The target was the RNA-binding protein KhpA from the Microgenomates group, or possibly one domain of it. The binding site was a largely helical surface, with a hydrophobic centre bordered by polar and charged side chains.

Target sequence: MLNLTKYLVSNLVDHPESVLVTENIDESNTHLISITVDPVDMGKVIGKGGKIINAIRELVKVKAIKQGLRVRVMLTDQNQTDSSFPSAPPATLPENE

Starting minibinder, 89 residues: SSIEAAFLILAEVFSEKRRKMVEAAKSKEEKLEIAEKILEQVKEQAEFFLQMDFPPGPDGEEFEKKMKDYFKKEKEKFREIIAKAKKSQ

Backbone model:
Amino acid sequence: MLNLTKYLVSNLVDHPESVLVTENIDESNTHLISITVDPVDMGKVIGKGGKIINAIRELVKVKAIKQGLRVRVMLTDQNQTDSSFPSAPPATLPENE
Amino acid sequence: SSIEAAFLILAEVFSEKRRKMVEAAKSKEEKLEIAEKILEQVKEQAEFFLQMDFPPGPDGEEFEKKMKDYFKKEKEKFREIIAKAKKSQ
Repeated sequence: MLNLTKYLVSNLVDHPESVLVTENIDESNTHLISITVDPVDMGKVIGKGGKIINAIRELVKVKAIKQGLRVRVMLTDQNQTDSSFPSAPPATLPENE
Repeated sequence: SSIEAAFLILAEVFSEKRRKMVEAAKSKEEKLEIAEKILEQVKEQAEFFLQMDFPPGPDGEEFEKKMKDYFKKEKEKFREIIAKAKKSQ
């Protein structure tokens, strides 16, 4: 999952040297994939209407399902570590509860 | 087919980025250099994606086929650009 995510993002951005992808496991045994990019590349990774980040999530999800894992993919803001967790999750699906 | 749609969305972005790099070339010599570099990157990208574990069954087989077709066409496009640039010299 980590290698696929890093590869996809690095091919989308102008500054692949600034791409950081990390993987952590939460209490629910969900793999949290966090993407950090140069601020000028944030829009390239999100895409219009979140189309690009959602496409990345779909491909990573396929790999996770084949491994029997749960996954969440997040795009984090490099400039604001405190506010990147509590507030606006990037490109979340509109709620379809 | 949602995996196919996801791949094609990303592939379109990759293709657009490559097109812009060629358009930014200021000379035929620079265009040739850029196109040759892009062709090598497309070959490496094709190898990376073809080593992915595809879903089993017909949906995975069709996805793999469309991915192979995409990269075949992308390689041919840049081979043509290279050939045309060499003819102009």

All structures and binding effects described here were computed and would need confirmation by experiment.

In the starting model, binder helix 1 laid Ala6, Ile9, Leu10, Val13 and Phe14 across the site. Helix 2 met target Leu4, Tyr7 and Leu8, and the following loop reached target Val62 and Lys66. Each variant was built on and compared with the baseline, the best design up to that point.

## Variant 1: V13Y, F48W, F49Y

Where V13Y, F48W and F49Y were made, predicted affinity slipped, and the baseline was kept. On binder helix 1, Tyr13 retained target Leu12 and added Ile52. On helix 2, Trp48 traded target Leu4 for Asn3, while Tyr49 lost the packing of Phe49 against target Tyr7 and Leu8. A hydroxyl may suit this hydrophobic patch poorly, although its effect was not isolated.

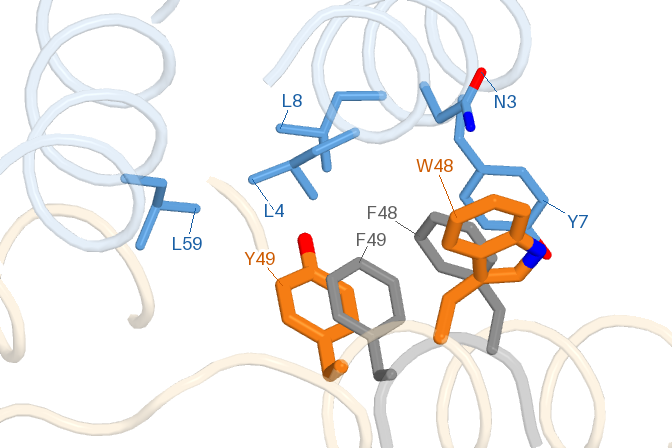
F48W and F49Y near target Leu4, Tyr7 and Leu8, with old side chains in gray, new ones in orange and target residues in blue. Here and below, any dashes link polar atoms that lie close in one sampled model; the text goes by what most predictions agree on, which may be fewer bonds.

## Variant 2: L10F, F48M, F54E

The L10F, F48M and F54E variant showed reduced predicted binding and was set aside. On helix 1, Phe10 kept the leucine's contacts and added target Ile52 and Leu59. Binder Met48 lost target Tyr7, and Glu54 in the loop lost the backbone hydrogen bond to target Lys66. These losses may have outweighed the broader packing, or the ring may have crowded the interface.

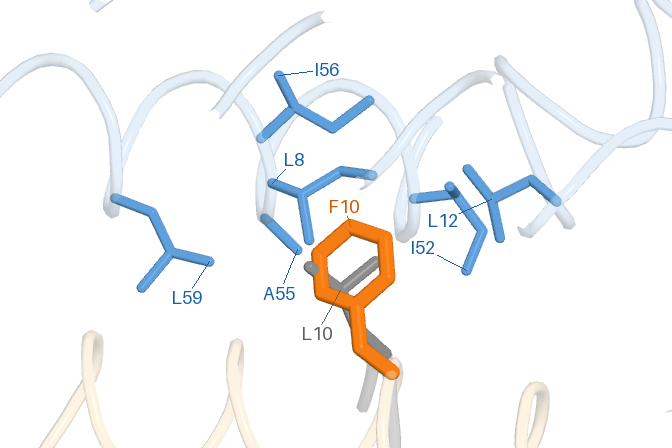
L10F among target Leu8, Leu12, Ile52, Ala55, Ile56 and Leu59.

## Variant 3: V13A, K17R, Q41N

The V13A, K17R and Q41N variant outperformed the baseline in computed binding, and all three mutations were carried forward. On helix 1, Arg17 kept the lysine's hydrogen bond to the backbone of target Val13, packed against target Leu12 through Asp14, and formed a salt bridge with Asp14. Binder Ala13 largely withdrew from target Leu12, and position 41 on helix 2 made no stable contact before or after. Arginine's broad, charged guanidinium group offered a plausible explanation, but was not tested alone.

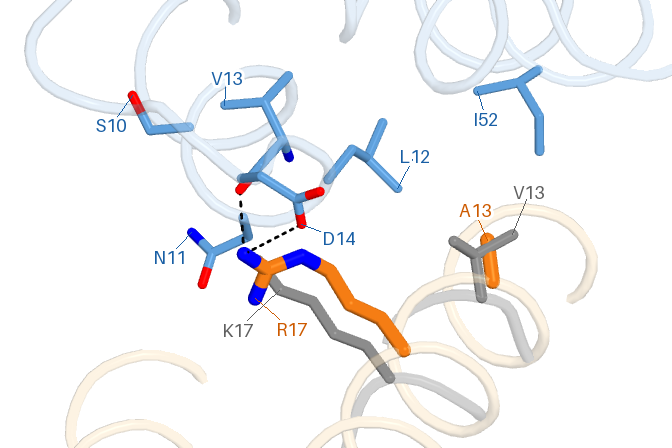
K17R and V13A beside target Leu12, Val13, Asp14 and Ile52.

## Variant 4: K84E

The K84E variant's modelled grip on the target was about as tight as before, and the mutation was not retained. Neither side chain at this helix 3 position engaged the target, consistent with the charge reversal mattering little.

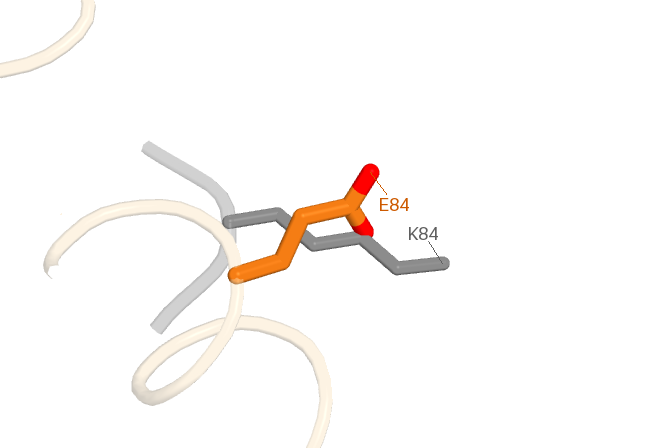
K84E, with no target residue close enough to be drawn.

## Variant 5: S2A, Q45G

Where S2A and Q45G were made, predicted affinity was roughly preserved, and the baseline stood. Position 2 on helix 1 only grazed target Glu58 in either form. On helix 2, Gly45 gave up the glutamine's packing and backbone hydrogen bond with target Tyr7. Binder Arg17 lost its salt bridge, but binder Arg18 gained a hydrogen bond to target Tyr7 and binder Phe14 reached target Leu8, so gains may have offset losses.

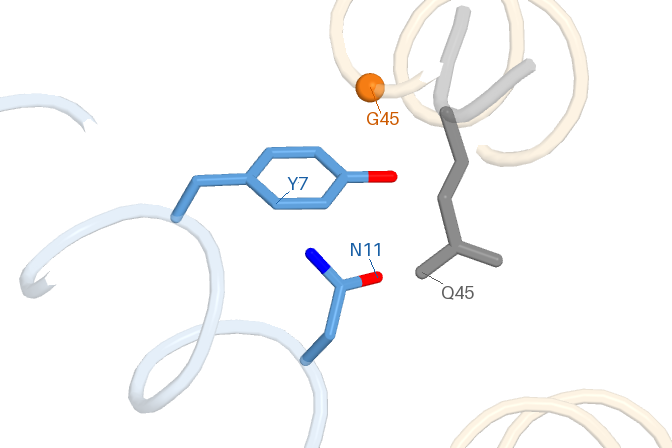
Q45G beside target Tyr7 and Asn11.

## Variant 6: A6R, E44Y, F48M

The A6R, E44Y and F48M variant showed weaker computed binding and was dropped. On helix 1, Arg6 touched target Ala55, Glu58 and Leu59 as alanine had, without forming a salt bridge. On helix 2, position 44 remained marginal to target Tyr7, and Met48 lost target Leu4. Either a bulky charged group at position 6 or the missing ring at position 48 could have been responsible.

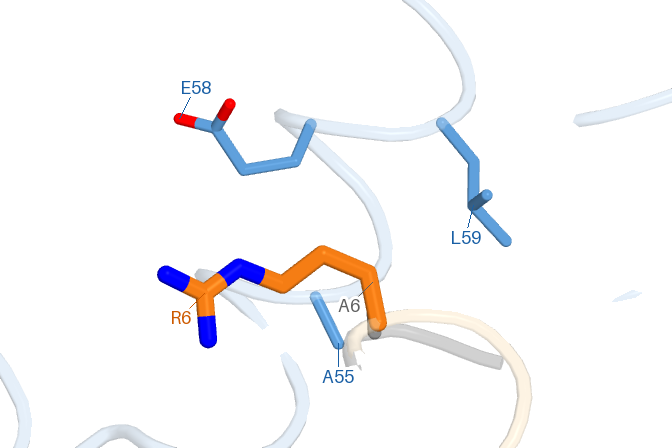
A6R against target Ala55, Glu58 and Leu59.

## Variant 7: F48L, M52I, F54M

In predicted binding, the F48L, M52I and F54M variant underperformed the baseline, which was retained. Binder Leu48 still lay against target Leu4 and Tyr7. In the binder loop, Ile52 still met target Leu4, and position 54 still only brushed target Lys66. The unchanged contacts did not explain the decline.

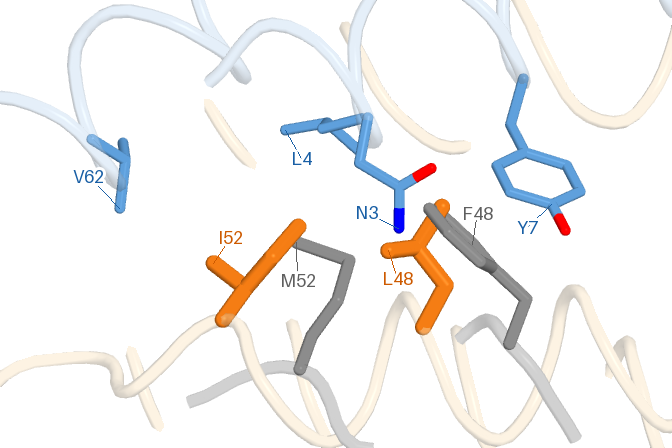
F48L and M52I near target Asn3, Leu4, Tyr7 and Val62.

## Variant 8: F14L, R17Y, F48W

The F14L, R17Y and F48W variant's predicted grip was far looser than before, and it was discarded. The binder could not be placed reliably, so its new contacts were unknown. In the baseline, binder Phe14 and Arg17 together covered target Asn11 through Asp14. Replacing both, along with binder Phe48, may have removed too much anchoring at once.

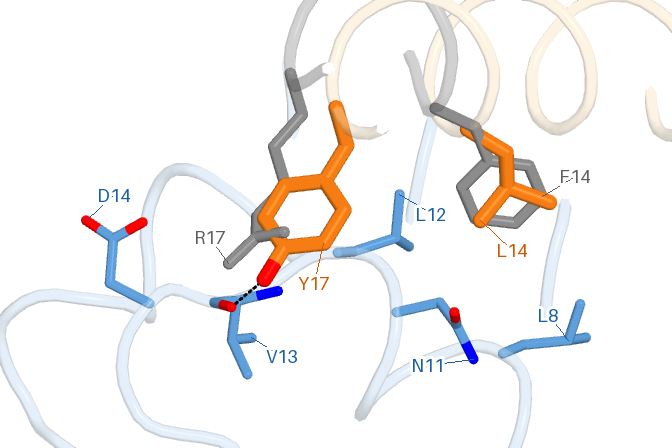
R17Y and F14L with target Leu8, Asn11, Leu12, Val13 and Asp14.

## Variant 9: R17Y, D53E

Where R17Y and D53E were made, computed affinity fell, and neither was kept. Binder Tyr17 hydrogen-bonded to target Asp14 and the Val13 backbone, but lacked the arginine's salt bridge and packing. In the loop, Glu53 rested on target Lys66 as aspartate had. This suggested, without proving, that a neutral ring was a poor substitute for a positive charge here.

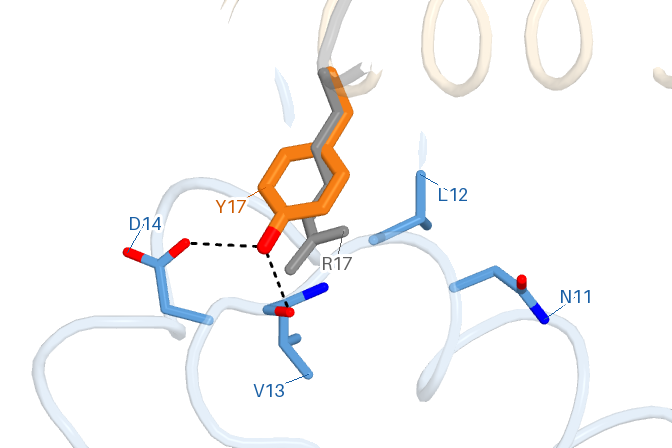
R17Y beside target Asn11, Leu12, Val13 and Asp14.

## Variant 10: A13I, F49N

The A13I and F49N variant showed reduced binding in the model and was not adopted. Binder Ile13 packed against target Leu12 and Ile52, which alanine had scarcely reached, while Asn49 lost the phenylalanine's contact with target Leu8. A short polar side chain may have left that leucine poorly covered, though added bulk at position 13 could also have carried a cost.

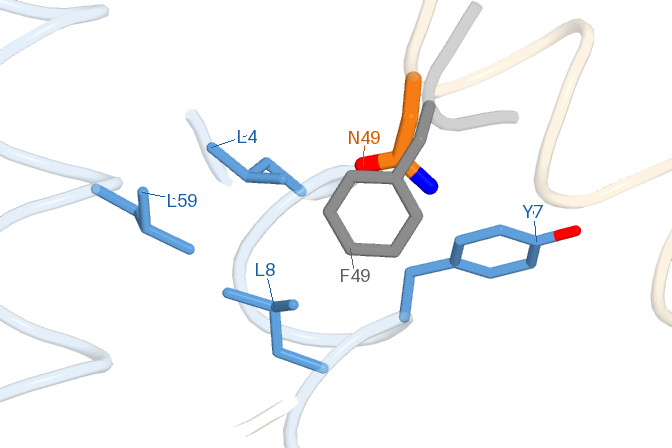
F49N near target Leu4, Tyr7, Leu8 and Leu59.

## Variant 11: F14R, R17M, M52I

The F14R, R17M and M52I variant fell far short of the baseline in predicted binding and was rejected. No dependable binding geometry emerged. The mutations put a charge where binder Phe14 had covered target Leu12 and removed the charge paired with target Asp14. As in variant 8, a large decline accompanied joint replacement of positions 14 and 17, each time with a third mutation present.

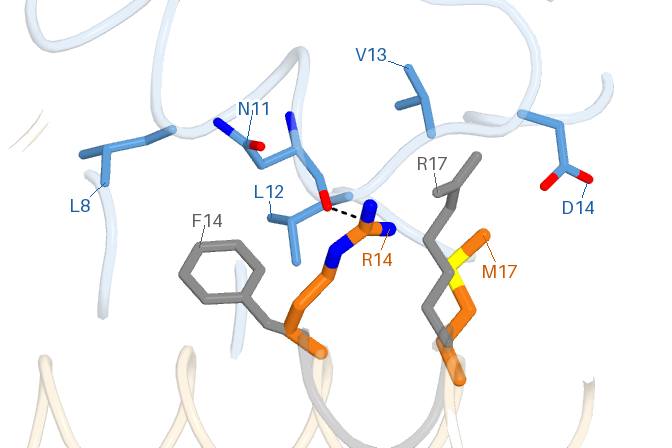
R17M and F14R with target Leu8, Asn11, Leu12, Val13 and Asp14.

## Variant 12: K20R, F54L

The K20R and F54L variant's modelled grip was tighter than before, and it became the baseline. On helix 1, Lys20 had made no lasting contact, whereas Arg20 hydrogen-bonded to the backbone of target Leu12, packed against target Lys44 and took over the salt bridge to target Asp14 from binder Arg17. In the loop, Leu54 restored the backbone hydrogen bond to target Lys66 seen in the starting design. Either mutation, or both, could have supplied the gain.

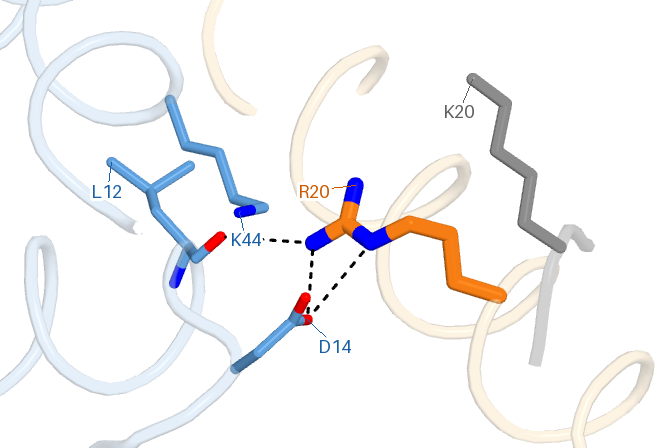
K20R beside target Leu12, Asp14 and Lys44.

## Variant 13: E4V

Where E4V was made, predicted affinity climbed, and the mutation was carried forward. Neither residue at this helix 1 position made a stable target contact, but nearby binder Ser2 gained a hydrogen bond to target Glu58. The effect was presumably indirect, perhaps through a small shift of the helix end or less repulsion from that target glutamate.

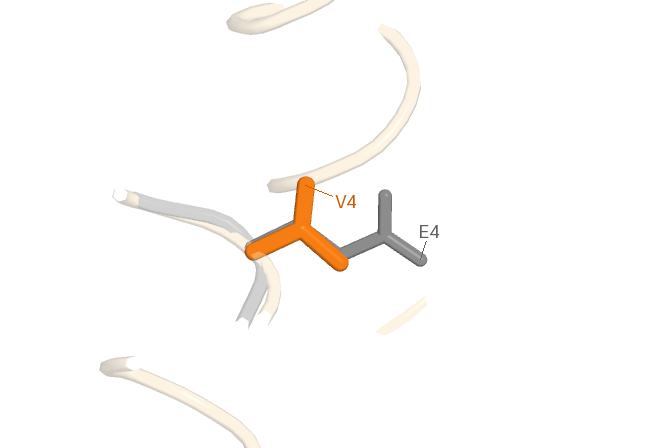
E4V, with no target residue close enough to be drawn.

## Variant 14: E36K

The E36K variant showed essentially unchanged predicted binding and was not retained. This helix 2 position stayed off the interface with either charge. Binder Met52 and Pro55 lost their respective contacts with target Leu4 and Val62, at no evident cost.

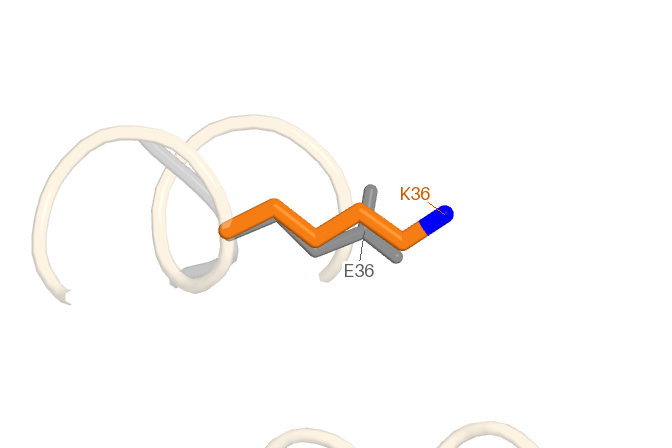
E36K, with no target residue close enough to be drawn.

## Variant 15: I9T, Q45N

The I9T and Q45N variant underperformed the baseline in computed binding and was set aside. On helix 1, Thr9 kept target Lys51 and Ala55 but lost Ile52. Binder Asn45 retained the glutamine's contacts and added hydrogen bonds to target Tyr7 and Asn11. Such bonds need not help, since polar groups must shed water to form them, but this variant alone could not assign the loss.

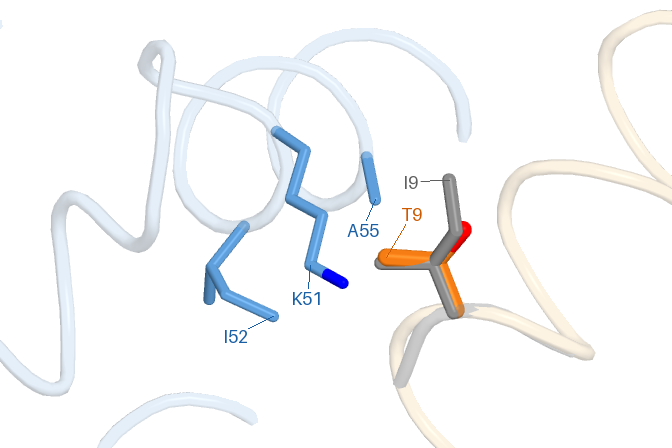
I9T beside target Lys51, Ile52 and Ala55.

## Variant 16: I9M, R17E, F63M

The I9M, R17E and F63M variant's computed grip was far looser than before, and the baseline stood. Binder Met9 kept the isoleucine's partners, and Met63 on helix 3 still touched target Leu59. Binder Glu17 formed a salt bridge with target Lys44, but lost the hydrogen bond to target Val13 and brought a negative charge close to target Asp14. Binder Arg20 also lost its hold on target Leu12 and Lys44. Charge repulsion and disruption of this polar network were the likeliest causes.

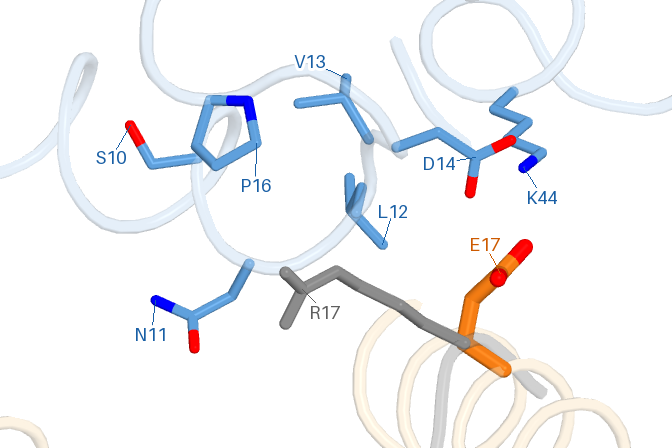
R17E near target Asn11, Leu12, Val13, Asp14 and Lys44.

## Variant 17: I9T

Where I9T was made alone, predicted affinity was about preserved, and the baseline was kept. Binder Thr9, which is β-branched like isoleucine, maintained packing with target Lys51, Ile52 and Ala55, although the loop contacts of binder Met52 and Pro55 lapsed. The decline in variant 15 therefore probably arose from Q45N or from the combination.

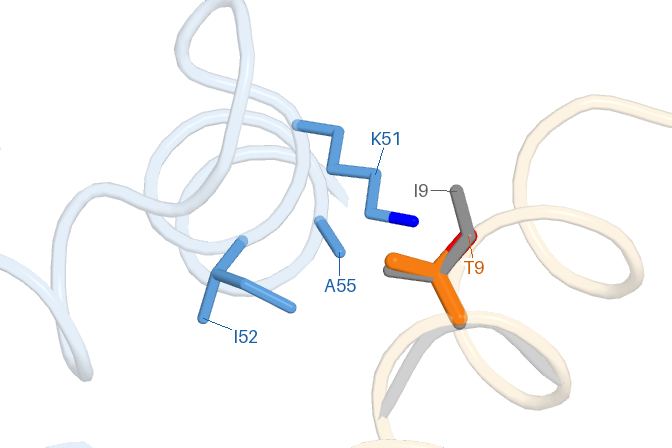
I9T against target Lys51, Ile52 and Ala55.

## Final design and target preferences

The best design was variant 13, which carried E4V, V13A, K17R, K20R, Q41N and F54L. It was predicted to bind far better than the starting design, with a confidently modelled interface.

Final sequence: SSIVAAFLILAEAFSERRRRMVEAAKSKEEKLEIAEKILENVKEQAEFFLQMDLPPGPDGEEFEKKMKDYFKKEKEKFREIIAKAKKSQ

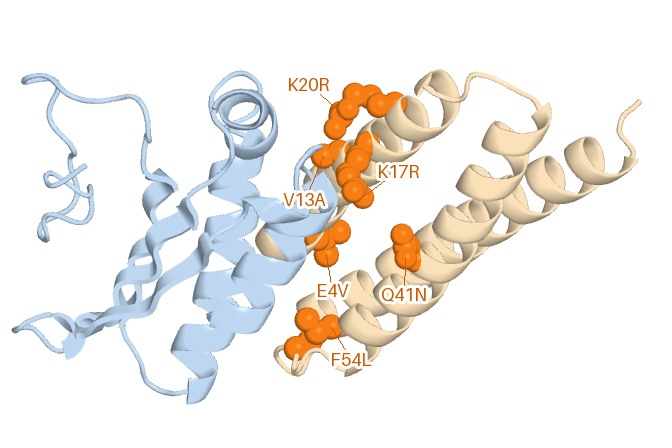
The final complex, with the target in pale blue, the binder in pale orange and side chains that differ from the start as orange spheres.

The predictions favored a hydrophobic face on binder helix 1, with Leu10 and Phe14 over target Leu12, Leu10 also reaching target Leu8, Ala55 and Leu59, and small alanines at positions 6 and 13. Position 9 accepted isoleucine or threonine. Further along the helix, they favored arginines at 17 and 20, which donated hydrogen bonds to the target backbone and placed positive charge beside target Asp14.

On helix 2, the preferred designs kept Phe48 and Phe49 over target Leu4, Tyr7 and Leu8, with Gln45 beside target Tyr7. In the binder loop, Asp53 and the backbone of Leu54 engaged target Lys66. Valine was favored over glutamate at binder position 4, the only gain traced to a single mutation, while charge reversals at 36 and 84 made little difference.

The predictions most strongly disfavored variants that placed an acid at binder position 17 or replaced Phe14 and Arg17 together. Every variant that altered binder Phe48 or Phe49 also lost predicted affinity. Because these changes always came with other mutations, their individual costs remained inferences.